# Designing a nanobody against a bacterial hydroxylase domain

The target is a bacterial aspartyl/asparaginyl/proline hydroxylase domain-containing protein.

Target sequence: MSFLSAFAEEQGGELSRAKLVSLPPGHRVYPHIDRGEYYALRNRYHLVLQAGAGSWLKTADETVHMQEGELWWFDNKSIHEAFNGTDTDRIHFIFDLKPGATND

Starting nanobody, numbered sequentially along the chain: EVQLVESGGGLVQPGGSLRLSCAASGRTSGILAMGWFRQAPGKGRELVASIISSSGSTYYPDSVEGRFTISRDNAKRMVYLQMNSLRAEDTAVYYCAAIRYFGGPPVTLYWGQGTQVTVSS

Folding the sequences together gives this model.
């Protein structure tokens, strides 16, 4: 059983979108909320593949450096932003789980 | 260790097509996803396609969607990037990448050596 299948089962959710994303050196994701029904129904997870020490995520209550190898969840329905202040790409694997197999 | 070997790069005219191949070998258990990145001179690496090992689901950024297609061999050790309607801005070194992860550290990101794609009129 793959990690994604096992994790979705453990969380009681259904795997939706999954993708690799990069944020180049010096680039940022400006403050925003992930809007719409798709995001409202799903939890978004980040598996951190590559992230230098000057890369950070800011949410409403905290600023964090998500370290390589960590699996993170944060409330993407509240304002958040990110910045890659390093000289290497920030690379995350992002996937969404829809809670409850009988959603809706 | 996972070893990735790319092939298929070259020189092509605008509007042309090219197919890149990536062979994965070694310890391929736990590969979560594979993908293709590209790097143009003076720029960071950009994801251009990814495929999830368990589901076969694919993702493309807007810059290549509709022109590039990632696919895999049933043997599960080959990944391809079909590039159609090539443009000068597609000129870059293309890298195959693989993610190995079992639900906790370490996560390992493997890269091939890269293959040059040049689109020139």
């Amino acid at each position: 059983m793959s990690f994604l299948s096992a994790f979705a089962e453990e969380q009681g959710g259904e795997l939706s979108r999954a993708k690799l994303v990069s944020l180049p050196p010096g680039h940022r994701v400006y403050p925003h909320i992930d809007r719409g029904e798709y995001y409202a129904l799903r939890n978004r997870y980040h598996l951190v593949l590559q992230a230098g020490a000057g890369s950070w995520l800011k949410t409403a209550d905290e600023t964090v450096h998500m370290q390589e190898g960590e699996l993170w969840w944060f409330d993407n329905k509240s304002i958040h932003e990110a910045f890659n202040g390093t000289d290497t790409d920030r690379i995350h694997f992002i996937f969404d789980l829809k809670p409850g197999a009988t959603n809706d | 260790e996972v070893q990735l070997v790319e092939s298929g790069g070259g020189l092509v005219q605008p509007g042309g097509s090219l197919r890149l191949s990536c062979a994965a070998s070694g310890r391929t258990s736990g590969i979560l996803a594979m993908g293709w990145f590209r790097q143009a001179p003076g720029k960071g690496r950009e994801l251009v396609a990814s495929i999830i090992s368990s589901s076969g689901s694919t993702y493309y950024p807007d810059s290549v969607e509709g022109r590039f297609t990632i696919s895999r061999d049933n043997a599960k050790r080959m990944v391809y990037l079909q590039m159609n309607s090539l443009r000068a801005e597609d000129t870059a070194v293309y890298y195959c990448a693989a993610i190995r992860y079992f639900g906790g550290p370490p996560v390992t990101l493997y890269w091939g050596q890269g293959t040059q794609v040049t689109v020139s009129s």

All structures and binding effects here are computed predictions, not measurements.

## Step 1

The binder's I99, in CDR3, rests against the target's L20, L49 and F93. What does I99V do?

It is predicted to improve binding greatly and becomes the parent sequence. Valine keeps L20 and L49 but gives up F93. Being one carbon smaller, it may let the surrounding side chains settle more comfortably onto this hydrophobic patch.

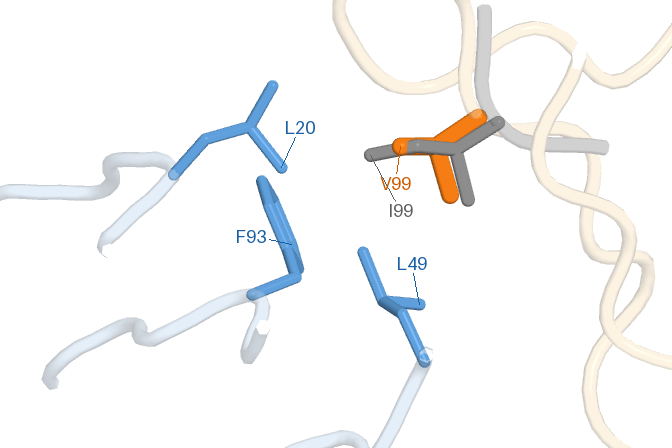
I99V beside the target's L20, L49 and F93, with the old side chain gray, the new one orange and target residues blue. Dashes in these pictures mark polar contacts in a single prediction; the description keeps to bonds found in a majority of the models.

## Step 2

F102, also in CDR3, only grazes the target's F3. How does F102G fare?

It scores far below the parent sequence in silico. Glycine makes no lasting contact, and losses appear elsewhere: the binder's Y101 leaves the target's L47, L109 leaves I91, and R45 loses its backbone hydrogen bond to S22. Glycine's flexibility may loosen the whole loop.

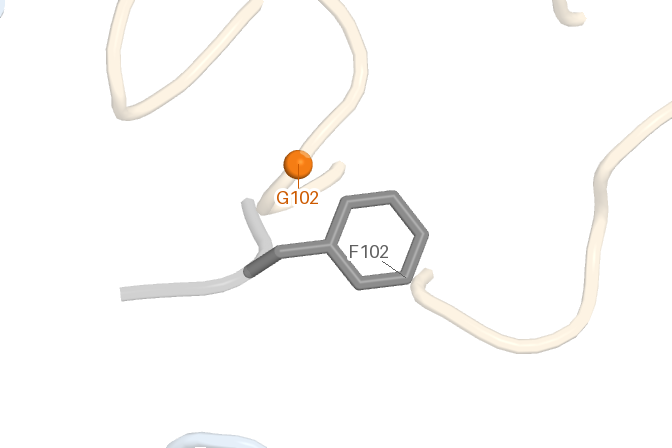
F102G, with no target residue near enough to draw.

## Step 3

In CDR1, L32 lies against the target's F3 and F93. What follows from L32I?

Predicted affinity is much lower. Isoleucine holds F93 but loses F3. Although the two side chains are the same size, branching nearer the backbone probably keeps isoleucine from spanning both rings.

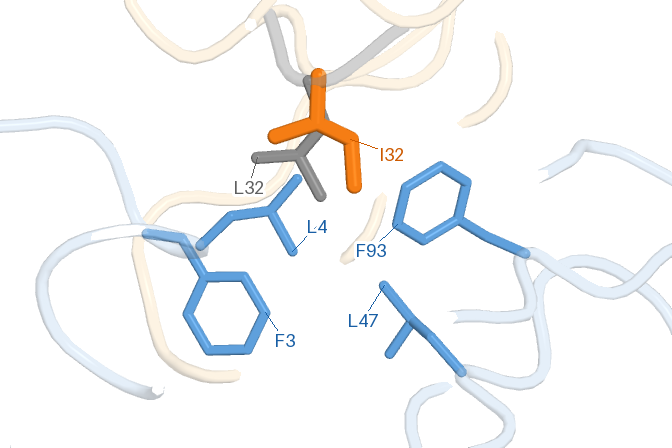
L32I with the target's F3, L4, L47 and F93.

## Step 4

P105 in CDR3 brushes the target's G69. What happens with P105N?

The variant underperforms badly in silico, and the model cannot place it reliably on the target. So light a contact hardly explains this. More likely, proline's ring holds the loop in a useful shape.

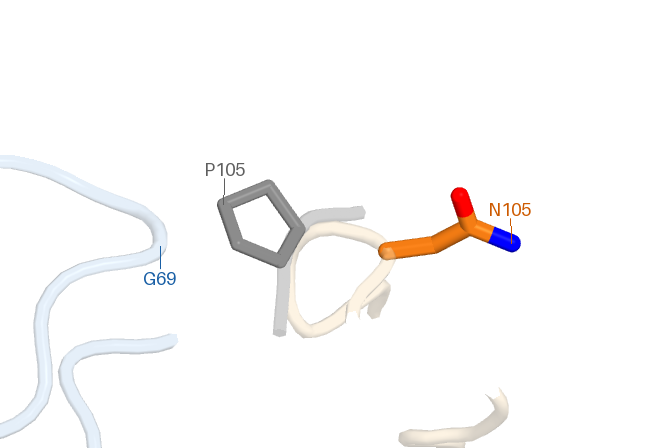
P105N next to the target's G69.

## Step 5

Y101 in CDR3 contacts the target's F3 and L47. What is the effect of Y101E?

The swap is predicted to impair binding. Glutamate touches S2 and F3 and hydrogen-bonds to the F3 backbone, but it loses the target's L47. Among other shifts, the binder's L32 slips off F3. The new hydrogen bond apparently cannot repay the loss of an aromatic ring between hydrophobic neighbours.

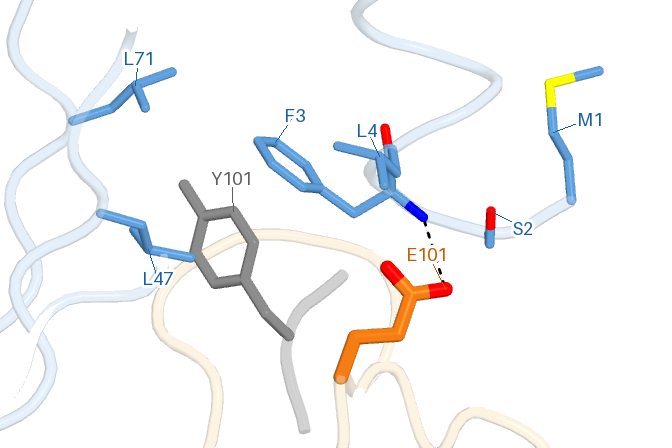
Y101E among the target's M1, S2, F3, L4, L47 and L71.

## Step 6

The binder's V107, in CDR3, sits on the target's L47 and L49. How does V107I compare?

It scores far below the parent sequence in silico, with no dependable bound arrangement. The chemistry is still hydrophobic, so the likely problem is space: valine may already fill the room beside these leucines.

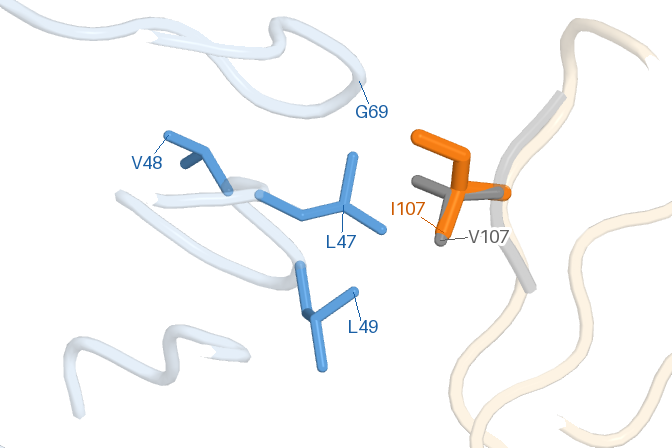
V107I near the target's L47, V48, L49 and G69.

## Step 7

L32 bridges the target's F3 and F93. What does L32P bring?

Predicted affinity is far lower, and the binder's placement becomes uncertain. Proline lacks leucine's reach and may also bend CDR1. Together with L32I, this suggests that the site depends on leucine's particular shape.

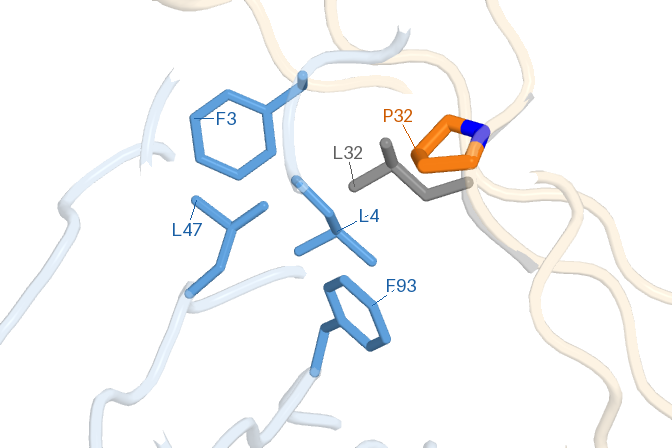
L32P with the target's F3, L4, L47 and F93.

## Step 8

Y101 lies against the target's F3 and L47. What comes of Y101I?

This swap is predicted to impair binding severely. Isoleucine retains only F3. The binder's P105 picks up F3 and L71, but R45 loses its backbone hydrogen bonds to S22 and D89, and Y59 leaves K19. The binder seems to shift without the ring, so hydrophobicity alone appears insufficient here.

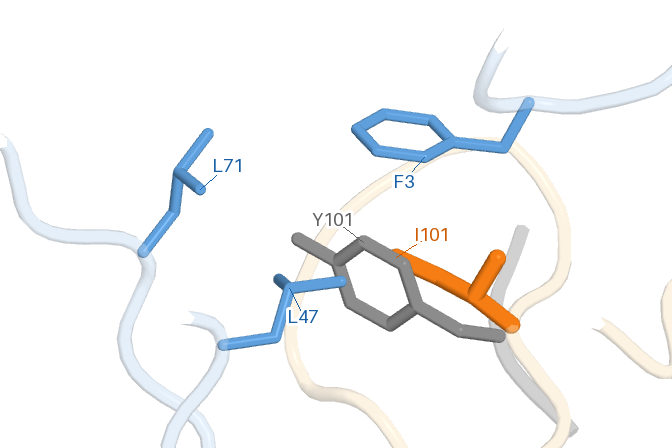
Y101I beside the target's F3, L47 and L71.

## Step 9

P105 makes only glancing contact with the target's G69. How does P105V do?

It underperforms by a wide margin in silico and yields no trustworthy complex. A polar and a nonpolar replacement have now had the same effect, which supports the idea that proline matters for its backbone constraint.

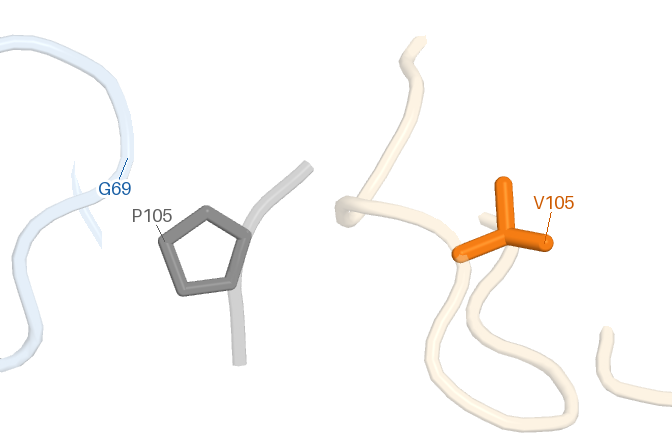
P105V overlaid on the parent sequence's pose, next to the target's G69.

## Step 10

With Y101 touching the target's F3 and L47, what does Y101L do?

Predicted affinity is much lower, and the model finds no convincing way to seat the binder. Leucine branches differently from isoleucine, but it too lacks the long, flat side chain that probably lets tyrosine meet both target residues.

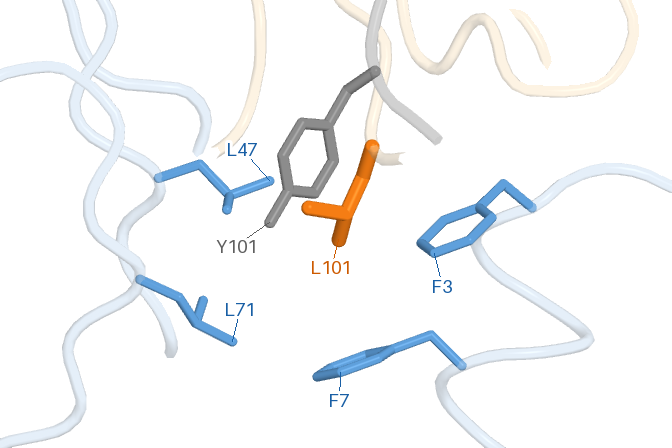
Y101L among the target's F3, F7, L47 and L71.

## Step 11

F102 just skims the target's F3. What is the result of F102E?

It outperforms the parent sequence in silico and takes its place. Glutamate has no persistent target contact, so contacts do not explain the gain. A charged side chain may suit this apparently exposed position, while preserving the backbone restraint that glycine removes.

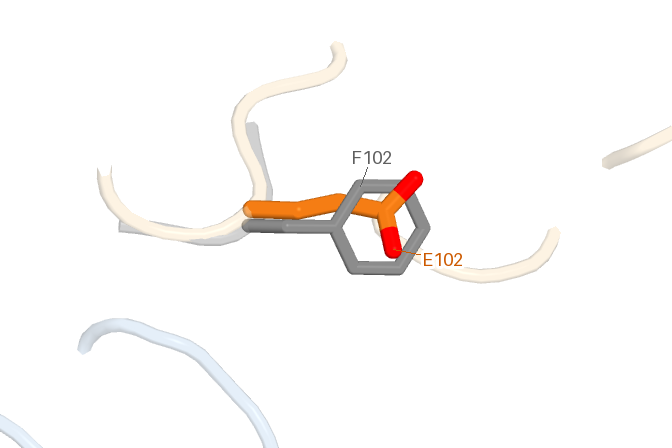
F102E, with no target residue within drawing range.

## Step 12

In CDR2, S50 touches the target's L20 and hydrogen-bonds to its backbone. What changes with S50N?

Predicted affinity is higher, and the swap joins I99V and F102E in the parent sequence. Asparagine hydrogen-bonds to the backbones of both A18 and L20 and lies against K19 and L20. Its amide can donate and accept hydrogen bonds, which likely suits the exposed backbone of this strand.

The neighbours adjust as well. The binder's Y59 gains R17, F37 moves from I91 to L20, and A33 draws away from L20 and F93.

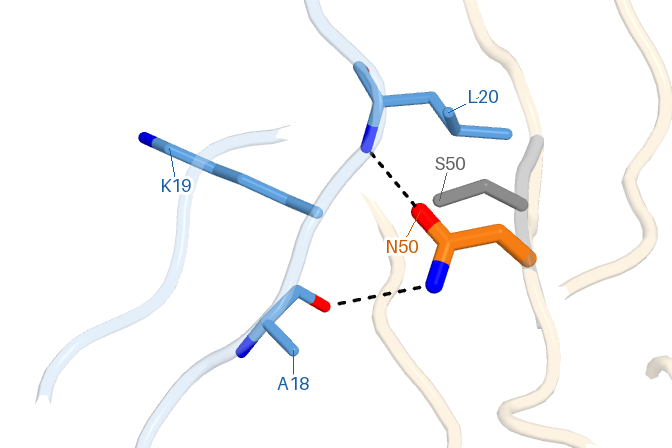
S50N alongside the target's A18, K19 and L20.

## Step 13

Y59 in CDR2 leans on the target's R17 and K19. How does Y59D turn out?

It scores far below the parent sequence in silico, despite a new salt bridge to K19. Contact with R17 disappears, as do the binder's hydrogen bonds from N50 to A18 and from R45 to S22. A ring against these long basic side chains may steady the strand contacts better than an exposed charge pair.

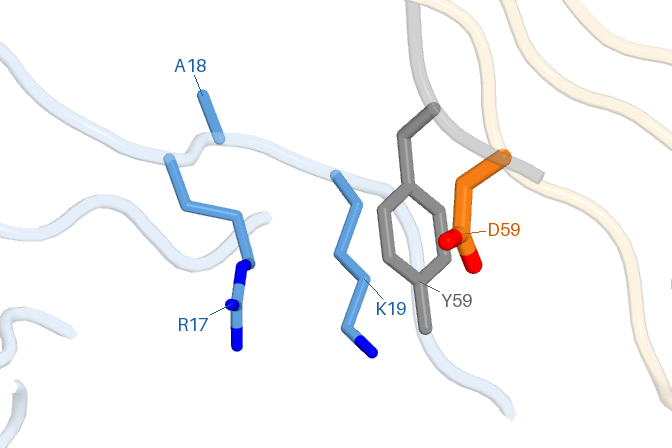
Y59D by the target's R17, A18 and K19.

## Step 14

A33 in CDR1 only just reaches the target's F93. What does A33I do?

Predicted affinity is essentially unchanged, and the parent sequence stays. Isoleucine contacts L20 and F93, and the binder's I52 gains L4, but L109 loses L49. The gains and the loss may simply cancel.

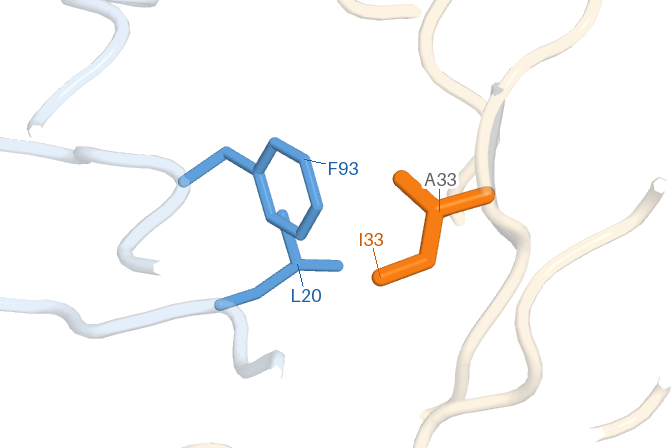
A33I with the target's L20 and F93.

## Step 15

The binder's I52, in CDR2, meets the target's A18 and F93. What happens with I52F?

The variant underperforms heavily in silico. Phenylalanine keeps both partners and adds L4, so the contacts offer no explanation. The larger, rigid ring may fit with some strain.

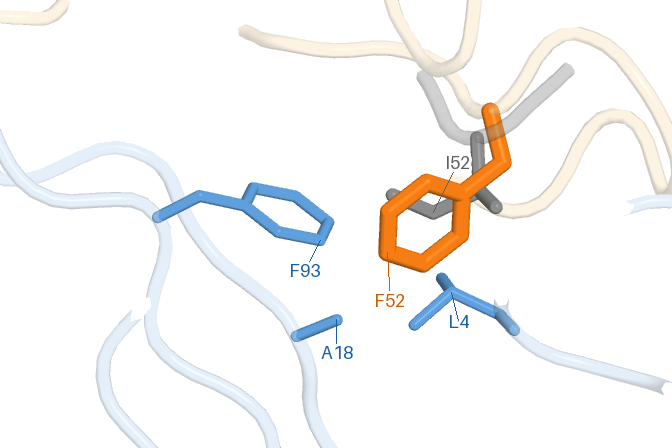
I52F near the target's L4, A18 and F93.

## Step 16

L109 in CDR3 covers the target's L49 and I91. What is the outcome of L109R?

It is predicted to impair binding sharply, and no reliable complex emerges. Arginine would bring a charge onto a hydrophobic surface, where shedding its water is probably too costly.

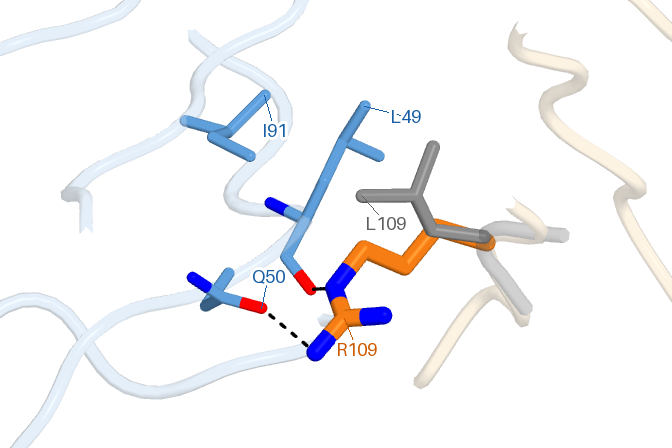
L109R beside the target's L49, Q50 and I91.

## Step 17

Y101 still contacts the target's F3 and L47. How does Y101L fare now that the parent sequence includes F102E and S50N?

Again it scores far below the parent sequence in silico. This time the binder can be placed, with leucine reaching only F3. The binder's L32 also loses F3, and V107 loses G69. Tyrosine seems to support its neighbours as well as making its own contacts.

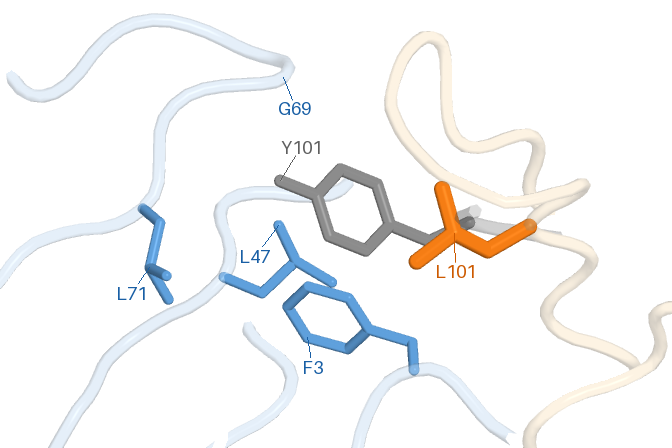
Y101L with the target's F3, L47, G69 and L71.

## Step 18

At the same position, where tyrosine spans the target's F3 and L47, what does Y101R do?

Predicted affinity is much lower. Arginine keeps F3 but misses the target's L47. The binder's A33 gains F93, while L32 loses it and V107 leaves G69. Length alone apparently cannot stand in for the aromatic ring.

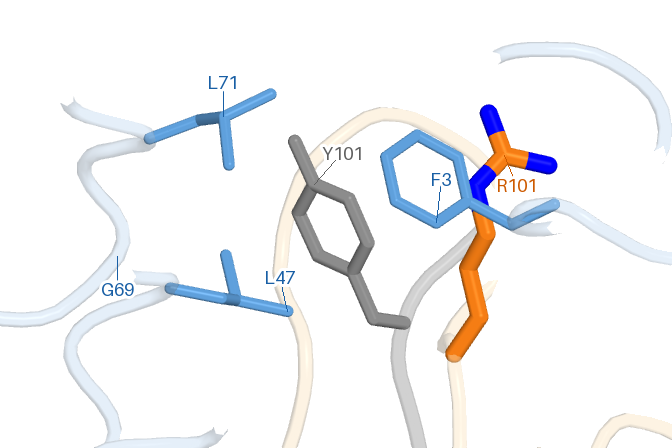
Y101R with the target's F3, L47, G69 and L71.

## Step 19

S29 in CDR1 has no regular contact with the target. What follows from S29D?

The variant scores about level in silico, so the swap is not kept. Aspartate also stays clear of the target, and its charge probably just faces solvent.

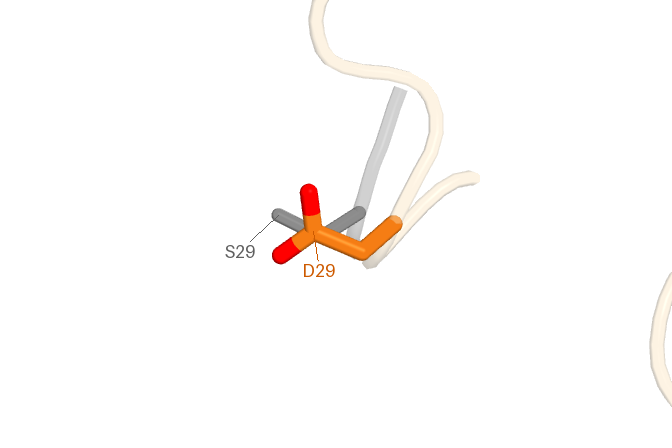
S29D, with no target residue close enough to show.

## The final design

The best design carries S50N+I99V+F102E. It far outperforms the starting nanobody in silico, and its interface is modelled with confidence.

Final sequence: EVQLVESGGGLVQPGGSLRLSCAASGRTSGILAMGWFRQAPGKGRELVANIISSSGSTYYPDSVEGRFTISRDNAKRMVYLQMNSLRAEDTAVYYCAAVRYEGGPPVTLYWGQGTQVTVSS

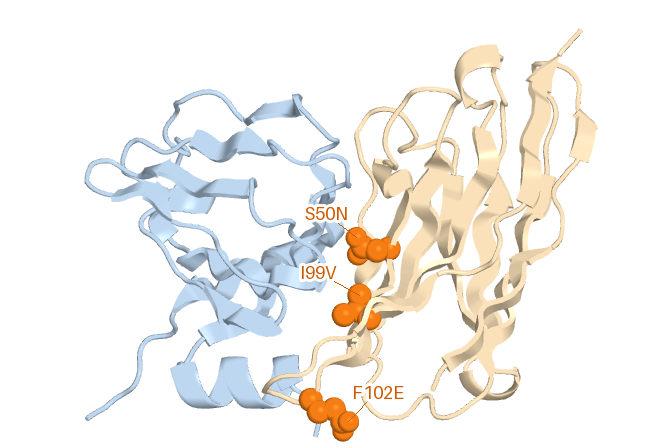
The final complex, with the target pale blue, the binder pale orange and the side chains changed from the start as orange spheres.

## What this target wants

The predictions favor closely fitted hydrophobic side chains over the target's F3, L4, L20, L47, L49, I91 and F93. On the binder, that means leucine at 32 and 109, isoleucine at 52, and valine at 99 and 107. Extra bulk at 52, 99 or 107 is disfavored, as are isoleucine or proline at 32 and arginine at 109. Tyrosine at 101 appears central, since no replacement tried is seen to keep its contact with the target's L47.

Along the target's strand from R17 to L20, the predictions favor asparagine at binder position 50 for backbone hydrogen bonds, and tyrosine over aspartate at 59. The binder's framework residues F37, L47 and W111 add hydrophobic contacts, and R45 makes backbone hydrogen bonds with the target's S22 and D89, though none of these was varied.

Residues that hardly touch the target matter too. The predictions favor keeping proline at binder position 105 and placing glutamate at 102, where glycine is best avoided, while the swaps tried at 29 and 33 make little difference. Throughout, shape and loop stability seem to count for more than an added contact or salt bridge.